Reading an antibody interface on a DUF1657 protein

A glutamine lies among the alanines, serines and leucines of one helical face, offering both a polar tip for hydrogen bonds and a short carbon stem for nonpolar contact. It belongs to our target, a DUF1657 domain-containing protein, and the binder is an antibody Fv made of a VH and a VL chain.

Target sequence: MTVQSDLKKALASAQSALGSYSTFAESTQDQSAKQMFQQMAQDMQRHIDQLNSRLSYIEKNNPLNQQ

Starting design: VH: QVQLVQSGAEVKKPGSSVKVSCKASGGSIIDDIISWVRQAPGQGLEWMGWIIPYVGNTNYAQKFQGRVIITADESSNTAYMELNSLKSEDTAVYYCAKMANYIIDGDSPTTVWALDIWGQGTMVTVSS VL: DIVLTQTPLSLPVSLGDQASISCRSSQSLLNSNGNTFFHWYLQKPGQSPKLLIYKVSNRFSGVPDRFSGSGSGTDFTLKISRVEAEDLGVYFCSQNRQPLRTTFGAGTKLELK

This is the structural model for those sequences.
Amino acid sequence: MTVQSDLKKALASAQSALGSYSTFAESTQDQSAKQMFQQMAQDMQRHIDQLNSRLSYIEKNNPLNQQ
Amino acid sequence: QVQLVQSGAEVKKPGSSVKVSCKASGGSIIDDIISWVRQAPGQGLEWMGWIIPYVGNTNYAQKFQGRVIITADESSNTAYMELNSLKSEDTAVYYCAKMANYIIDGDSPTTVWALDIWGQGTMVTVSS
Amino acid sequence: DIVLTQTPLSLPVSLGDQASISCRSSQSLLNSNGNTFFHWYLQKPGQSPKLLIYKVSNRFSGVPDRFSGSGSGTDFTLKISRVEAEDLGVYFCSQNRQPLRTTFGAGTKLELK
């Protein structure tokens, strides 16, 4: 497993979790649970931003991507 | 750059199903979120759903829940959208599109949630 | 779901005109982290849509600088400083306030008088 492969998998997992929390926030009628899912989605967006930042750095500096 | 090439036009009868393919080239489909959007003649764009192929997770617009199945096959580098129980109102051009993970803005990546690469579209006509 | 209302639905122009297209959202698109996931697409006749402007005001790769986007909250505008023949087509706004849940405006057709 390369670091790039690990980061891609982590990104996909984070995107999946974000999608779920966003859907649950829309569908849930309980206001405290809705707020919890909204907050969890915000946390996951922050994780995705961090993963994207690291992936873009690795992709820019990968010799195979610099042709 | 990733390119998305879709299967050809289809003519279907009401009550049948259609399965449209979306083959990626210039990159691996497993790296991207693939969305499906349709456009009825003379109408606007309507989001149908997406797949995250790396984990196989899907999400569908409520209007299509229960009728649409989105899948992806890494070995053929192809995503699919199947729409069941077709009605004349399903006559449309069907697009697959890639959602950008990020776009470089200056020297920094930014998450955008935009559809940056689109397939050429597949016309599906539903008539008796 | 969040509704996007575009005005006008049809915008007849002469080449060289300035054009302005509005999109209004039923809810604020400002996320708690300061992002506004609002985009413009152009669909030229006989073609698939193409990303034009992302996150309100950022031109996508290859988009000429005569295109500019602006706005915040619920009100957004796309401007074309001098319309060229290649700019004709239908402009759609879109939003992803819920990041993976997309809705589109009904479209604005930019066409010759």

All structures and changes in binding described here are predictions, and none has been measured. Numbering runs sequentially along each chain and follows no antibody scheme. Binder residues always carry VH or VL, and residues without a chain label are the target's.

The glutamine is Q15. In the starting model, VH I33 and VH I52 rest against it and VH N101 hydrogen-bonds to it. CDR-H1 and CDR-H2 cover the helix from K8 to T23, while CDR-H3 reaches L18 and a second helical stretch from Q45 to E59. VL contributes a little at the edge. Each mutant is built on, and compared with, the best design so far, which we call the template.

We begin with VH N101W, in CDR-H3, which is computed to be unfavorable. The asparagine hydrogen-bonds to Q15 and, through its backbone, to N52, so it links the two stretches of the site. With tryptophan, the complex cannot be modelled reliably and there are no new contacts to read. The large ring may simply not fit.

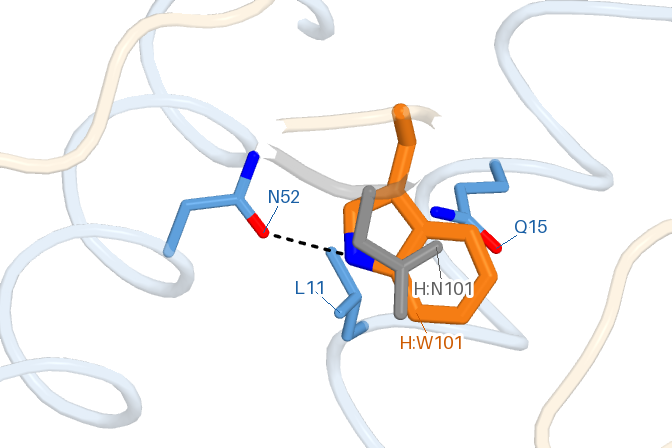
VH N101W near target L11, Q15 and N52, with the old side chain gray, the new one orange and target residues blue. In every panel, a dashed line is a polar contact in that particular model; the description keeps to bonds found in a majority of the models.

VH V55Y, in CDR-H2, leaves predicted binding essentially unchanged. Valine touches A12, and tyrosine extends this to S13 and S16, with a hydrogen bond to S13. Elsewhere, VH Y54 leaves K8, VH N101 loses its bond to Q15, and VH W113 leaves L18. The local gains plausibly cancel against these losses, so always read a swap across the whole interface. The valine stays.

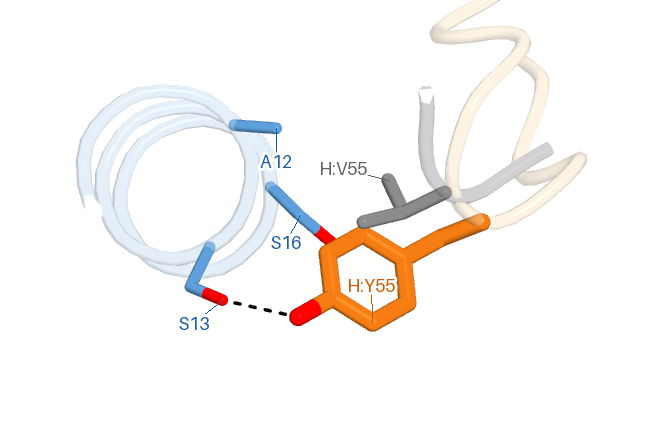
VH V55Y with target A12, S13 and S16.

For VH N101H, the predicted effect is negative. Histidine still hydrogen-bonds to Q15 and N52, and it also meets L11. However, VH D31 and VH Y54 no longer lie against K8, and VH Y102 slips off S56. A ring at this position may push the neighboring loops out of place even while it satisfies the same polar partners.

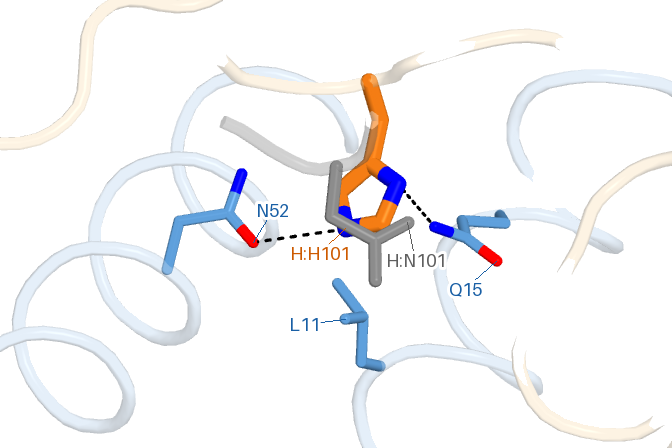
VH N101H with target L11, Q15 and N52.

VH I52R is predicted to destabilize the complex. This CDR-H2 isoleucine lies across A12, Q15 and S16. Arginine keeps A12 and hydrogen-bonds to Q15, but gives up the close fit against Q15 and S16. VH V55 picks up S16, while VH D31 and VH Y54 lose their packing against K8. A likely reading is that a hydrogen bond is poor payment for placing a charge on this uncharged patch.

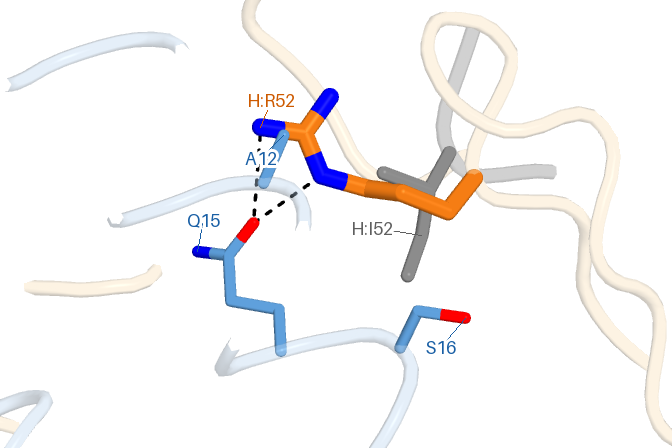
VH I52R with target A12, Q15 and S16.

With VH N59Y, also in CDR-H2, the predicted effect is neutral. Asparagine hydrogen-bonds to T23, whereas tyrosine only grazes it. That bond seems to be worth little, as is common where water can take over a polar contact. The starting design remains the template.

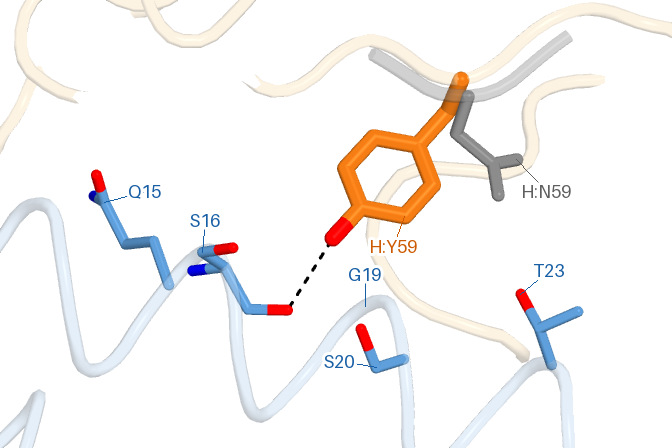
VH N59Y with target Q15, S16, G19, S20 and T23.

The next mutant combines VH D31Y and VH Y102W, and it brings a predicted gain. In CDR-H1, aspartate forms a salt bridge with K8, and tyrosine trades this for broader contact with K8, K9 and A12. Lysine has a long carbon stem that makes a good bed for an aromatic ring. In CDR-H3, the old tyrosine lies on N52 and S56 and hydrogen-bonds to E59, while the tryptophan settles on D49, N52 and S53.

Other residues adjust. VH V55 reaches S16, VH N57 bonds to S20 and VH N59 leans on T23, while VH Y54 leaves K8 and VH P109 draws back from S53 and S56. This mutant alone cannot tell us which swap deserves the credit. Both enter the template.

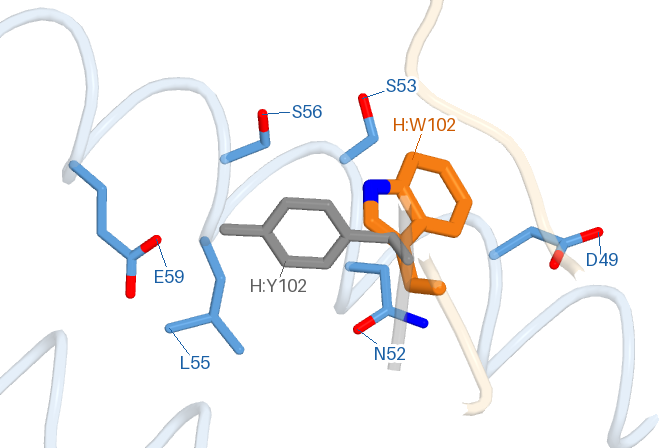
VH Y102W with target D49, N52, S53, L55, S56 and E59.

VH V55T is computed to be favorable. In this template the valine rests against S16. Threonine has nearly the same branched shape, so it keeps that contact, and its hydroxyl adds a hydrogen bond to the serine. A bond from VL R101 to T23 is lost. The benefit probably comes from adding a polar partner without adding bulk, in contrast to the earlier tyrosine. VH T55 is carried forward.

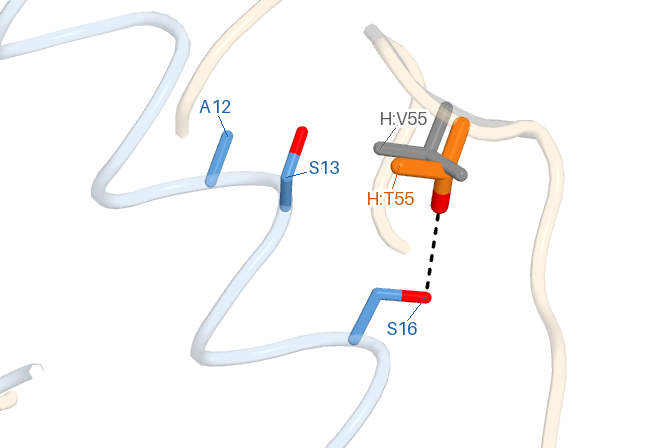
VH V55T with target A12, S13 and S16.

VH Y31N gives a large predicted loss. Tyrosine spans K8, K9 and A12, but the shorter asparagine reaches only K8. Because this swap is made alone, it is direct evidence that the tyrosine matters in the template, most likely through the surface its ring covers.

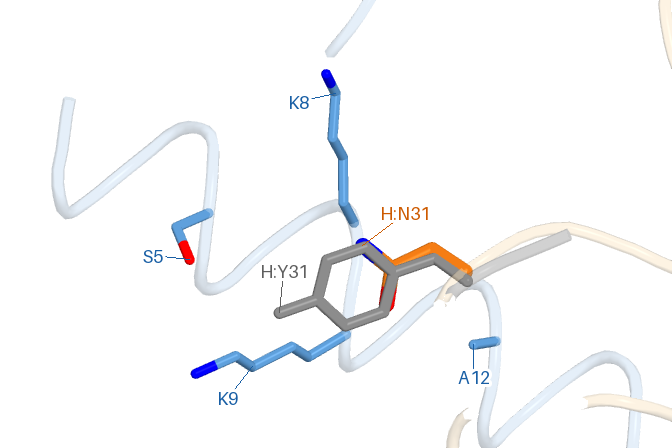
VH Y31N with target S5, K8, K9 and A12.

VH I52E is predicted to destabilize the complex strongly. The isoleucine here sits against Q15 and S16, while glutamate touches A12 and hydrogen-bonds to Q15, much as arginine did. VH W50 loses G19, VH N59 loses T23, and VH N101 shifts its packing from Q15 to L11. New contacts from VH W102 to S56 and E59 do not make up the difference. Both signs of charge have now fared worse than isoleucine, which suggests that the position needs nonpolar cover.

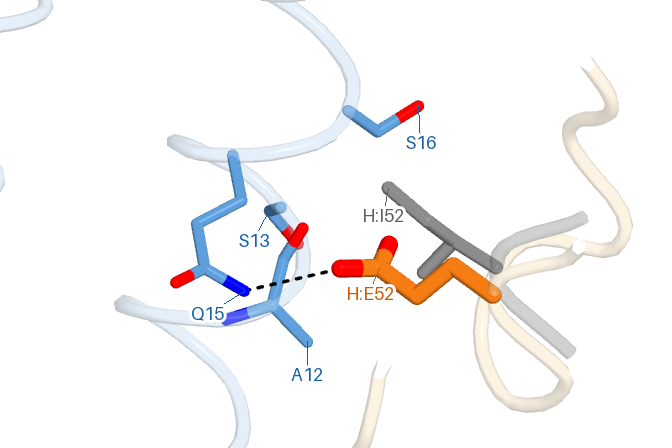
VH I52E with target A12, S13, Q15 and S16.

In CDR-L1, VL S32T makes no appreciable difference to predicted binding. Serine only brushes Q42 in this template, and threonine does the same. An extra methyl group at the rim apparently has little to work with, and the serine is retained.

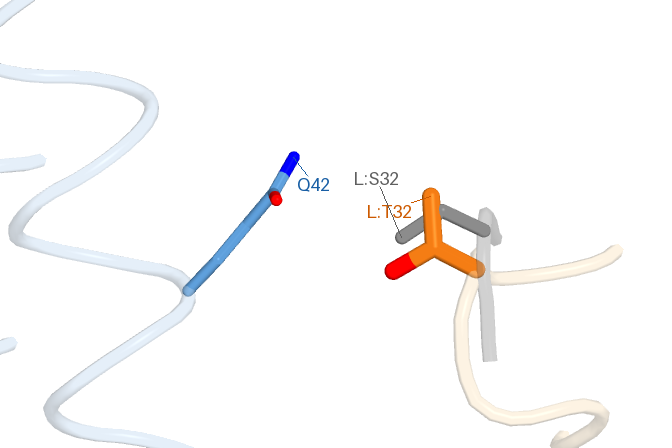
VL S32T with target Q42.

VH W102T is computed to be about neutral. Tryptophan covers D49, N52 and S53, and threonine keeps only N52. VH P109 also comes to rest on N52, and VH N59 leaves T23. Since so large a ring can go at no clear cost, VH D31Y is the likelier source of the earlier double mutant's gain. The template keeps its tryptophan.

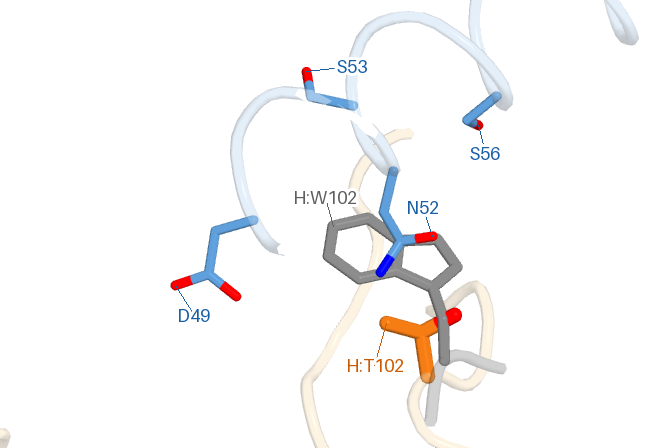
VH W102T with target D49, N52, S53 and S56.

VH P109S, in CDR-H3, is predicted to stabilize the complex. Proline makes only glancing contact with S56, and serine has no lasting contact with the target at all. Around it, VH I52 regains A12, VH N101 moves its packing from Q15 to L11, VH W102 exchanges D49 for L55, and VH N59 leaves T23. These contacts do not clearly explain the result. Proline restricts the backbone, so removing it may let the loop settle better. VH S109 joins the template.

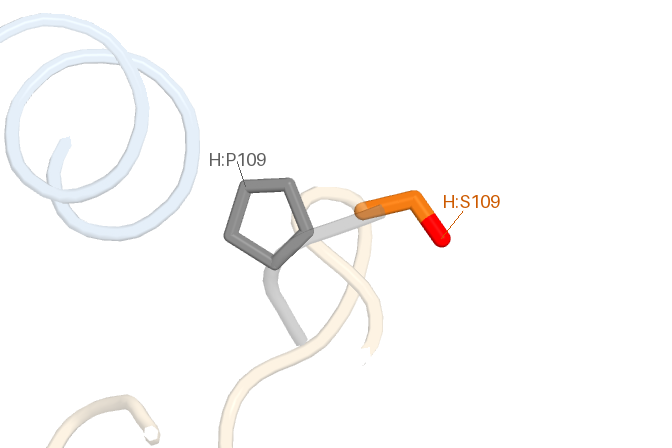
VH P109S, with the old binder laid onto the new pose and no target residue near enough to be drawn.

Further along CDR-H3, the predicted effect of VH W113L is negative. Tryptophan fits against L18, Q45 and I48 and hydrogen-bonds to Q15. Leucine loses that fit and scarcely reaches Q15. VH N101 gains contact with N52, but VL D1 comes near the like-charged E26. Being hydrophobic is apparently not enough here, since leucine lacks both the breadth of the indole ring and its NH donor.

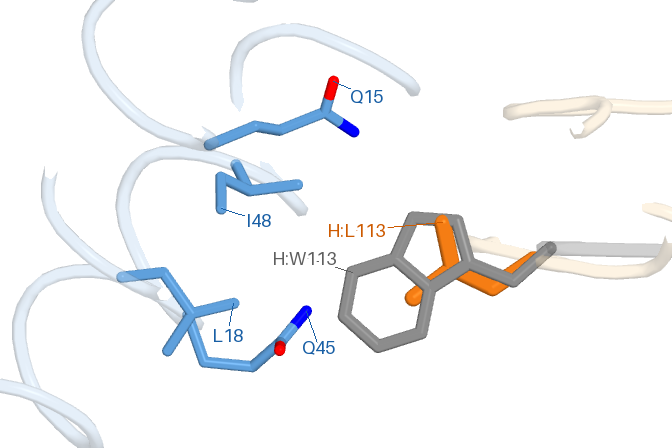
VH W113L with target Q15, L18, Q45 and I48.

VH Y31R is computed to be strongly unfavorable. Arginine reaches K8 and K9 but misses A12, and it sets a positive charge beside both lysines. VH N57 gains packing against S16 and VH N59 bonds to the backbone of G19, without rescuing the mutant. Repulsion may contribute, but neutral asparagine also fared much worse than tyrosine. What the two share is the loss of the ring and of contact with A12.

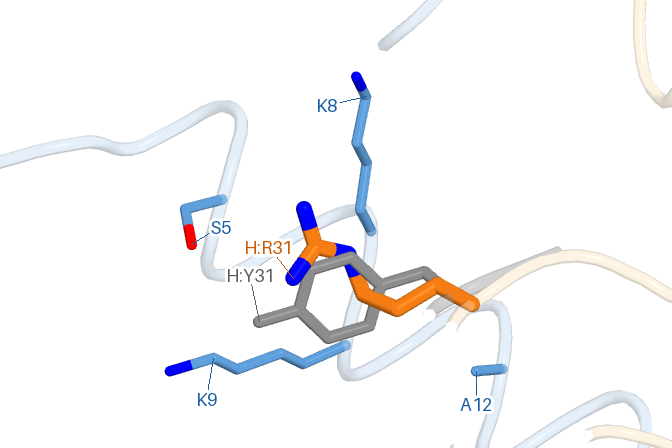
VH Y31R with target S5, K8, K9 and A12.

Together, VH Y54F and VH N101I give a predicted loss. In CDR-H2, phenylalanine keeps the tyrosine's contacts with K9 and A12. In CDR-H3, isoleucine still touches L11 and adds a backbone hydrogen bond to N52, but it only rests against Q15 where asparagine hydrogen-bonds to it. That missing bond is a reasonable suspect, although the two swaps are not separated and the lost tyrosine hydroxyl could also matter. Neither is kept.

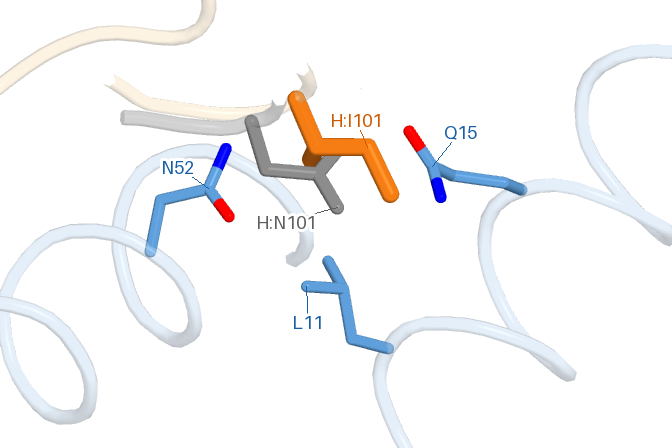
VH N101I with target L11, Q15 and N52.

The best design overall therefore carries VH D31Y, VH V55T, VH Y102W and VH P109S. It shows a large predicted gain over the start, and its interface is modelled with confidence.

Final design: VH: QVQLVQSGAEVKKPGSSVKVSCKASGGSIIYDIISWVRQAPGQGLEWMGWIIPYTGNTNYAQKFQGRVIITADESSNTAYMELNSLKSEDTAVYYCAKMANWIIDGDSSTTVWALDIWGQGTMVTVSS VL: DIVLTQTPLSLPVSLGDQASISCRSSQSLLNSNGNTFFHWYLQKPGQSPKLLIYKVSNRFSGVPDRFSGSGSGTDFTLKISRVEAEDLGVYFCSQNRQPLRTTFGAGTKLELK

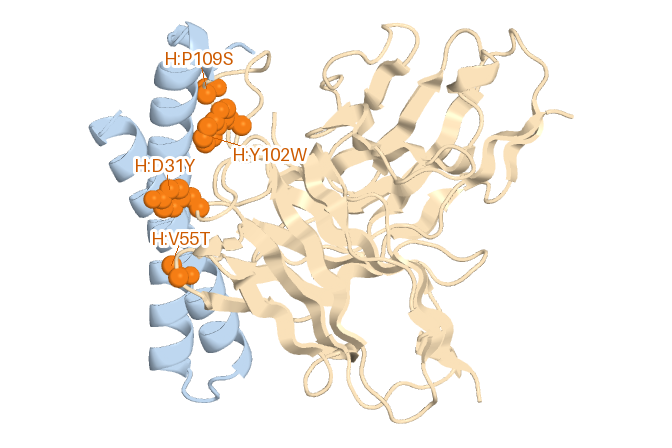
The whole final complex, with the target pale blue, the binder pale orange and side chains that differ from the start as orange spheres.

What does this target want from a binder? The predictions favor a tyrosine at VH 31 to cover K8, K9 and A12, and a nonpolar isoleucine at VH 52 across A12, Q15 and S16. They favor a compact hydroxyl-bearing threonine at VH 55 to pair with S16. Around Q15, they favor a small polar asparagine at VH 101 and a tryptophan at VH 113, which also fills the surface made by L18, Q45 and I48. Serine is preferred to proline at VH 109, perhaps for the sake of loop shape.

VH 59, VH 102 and VL 32 look more tolerant, on the few swaps tried. The predictions argue against either charge at VH 52, rings at VH 101, shrinking VH W113 to leucine, and giving up the ring of VH Y31. In these models, a new hydrogen bond helps when the existing fit is preserved, and does not when that fit is the price.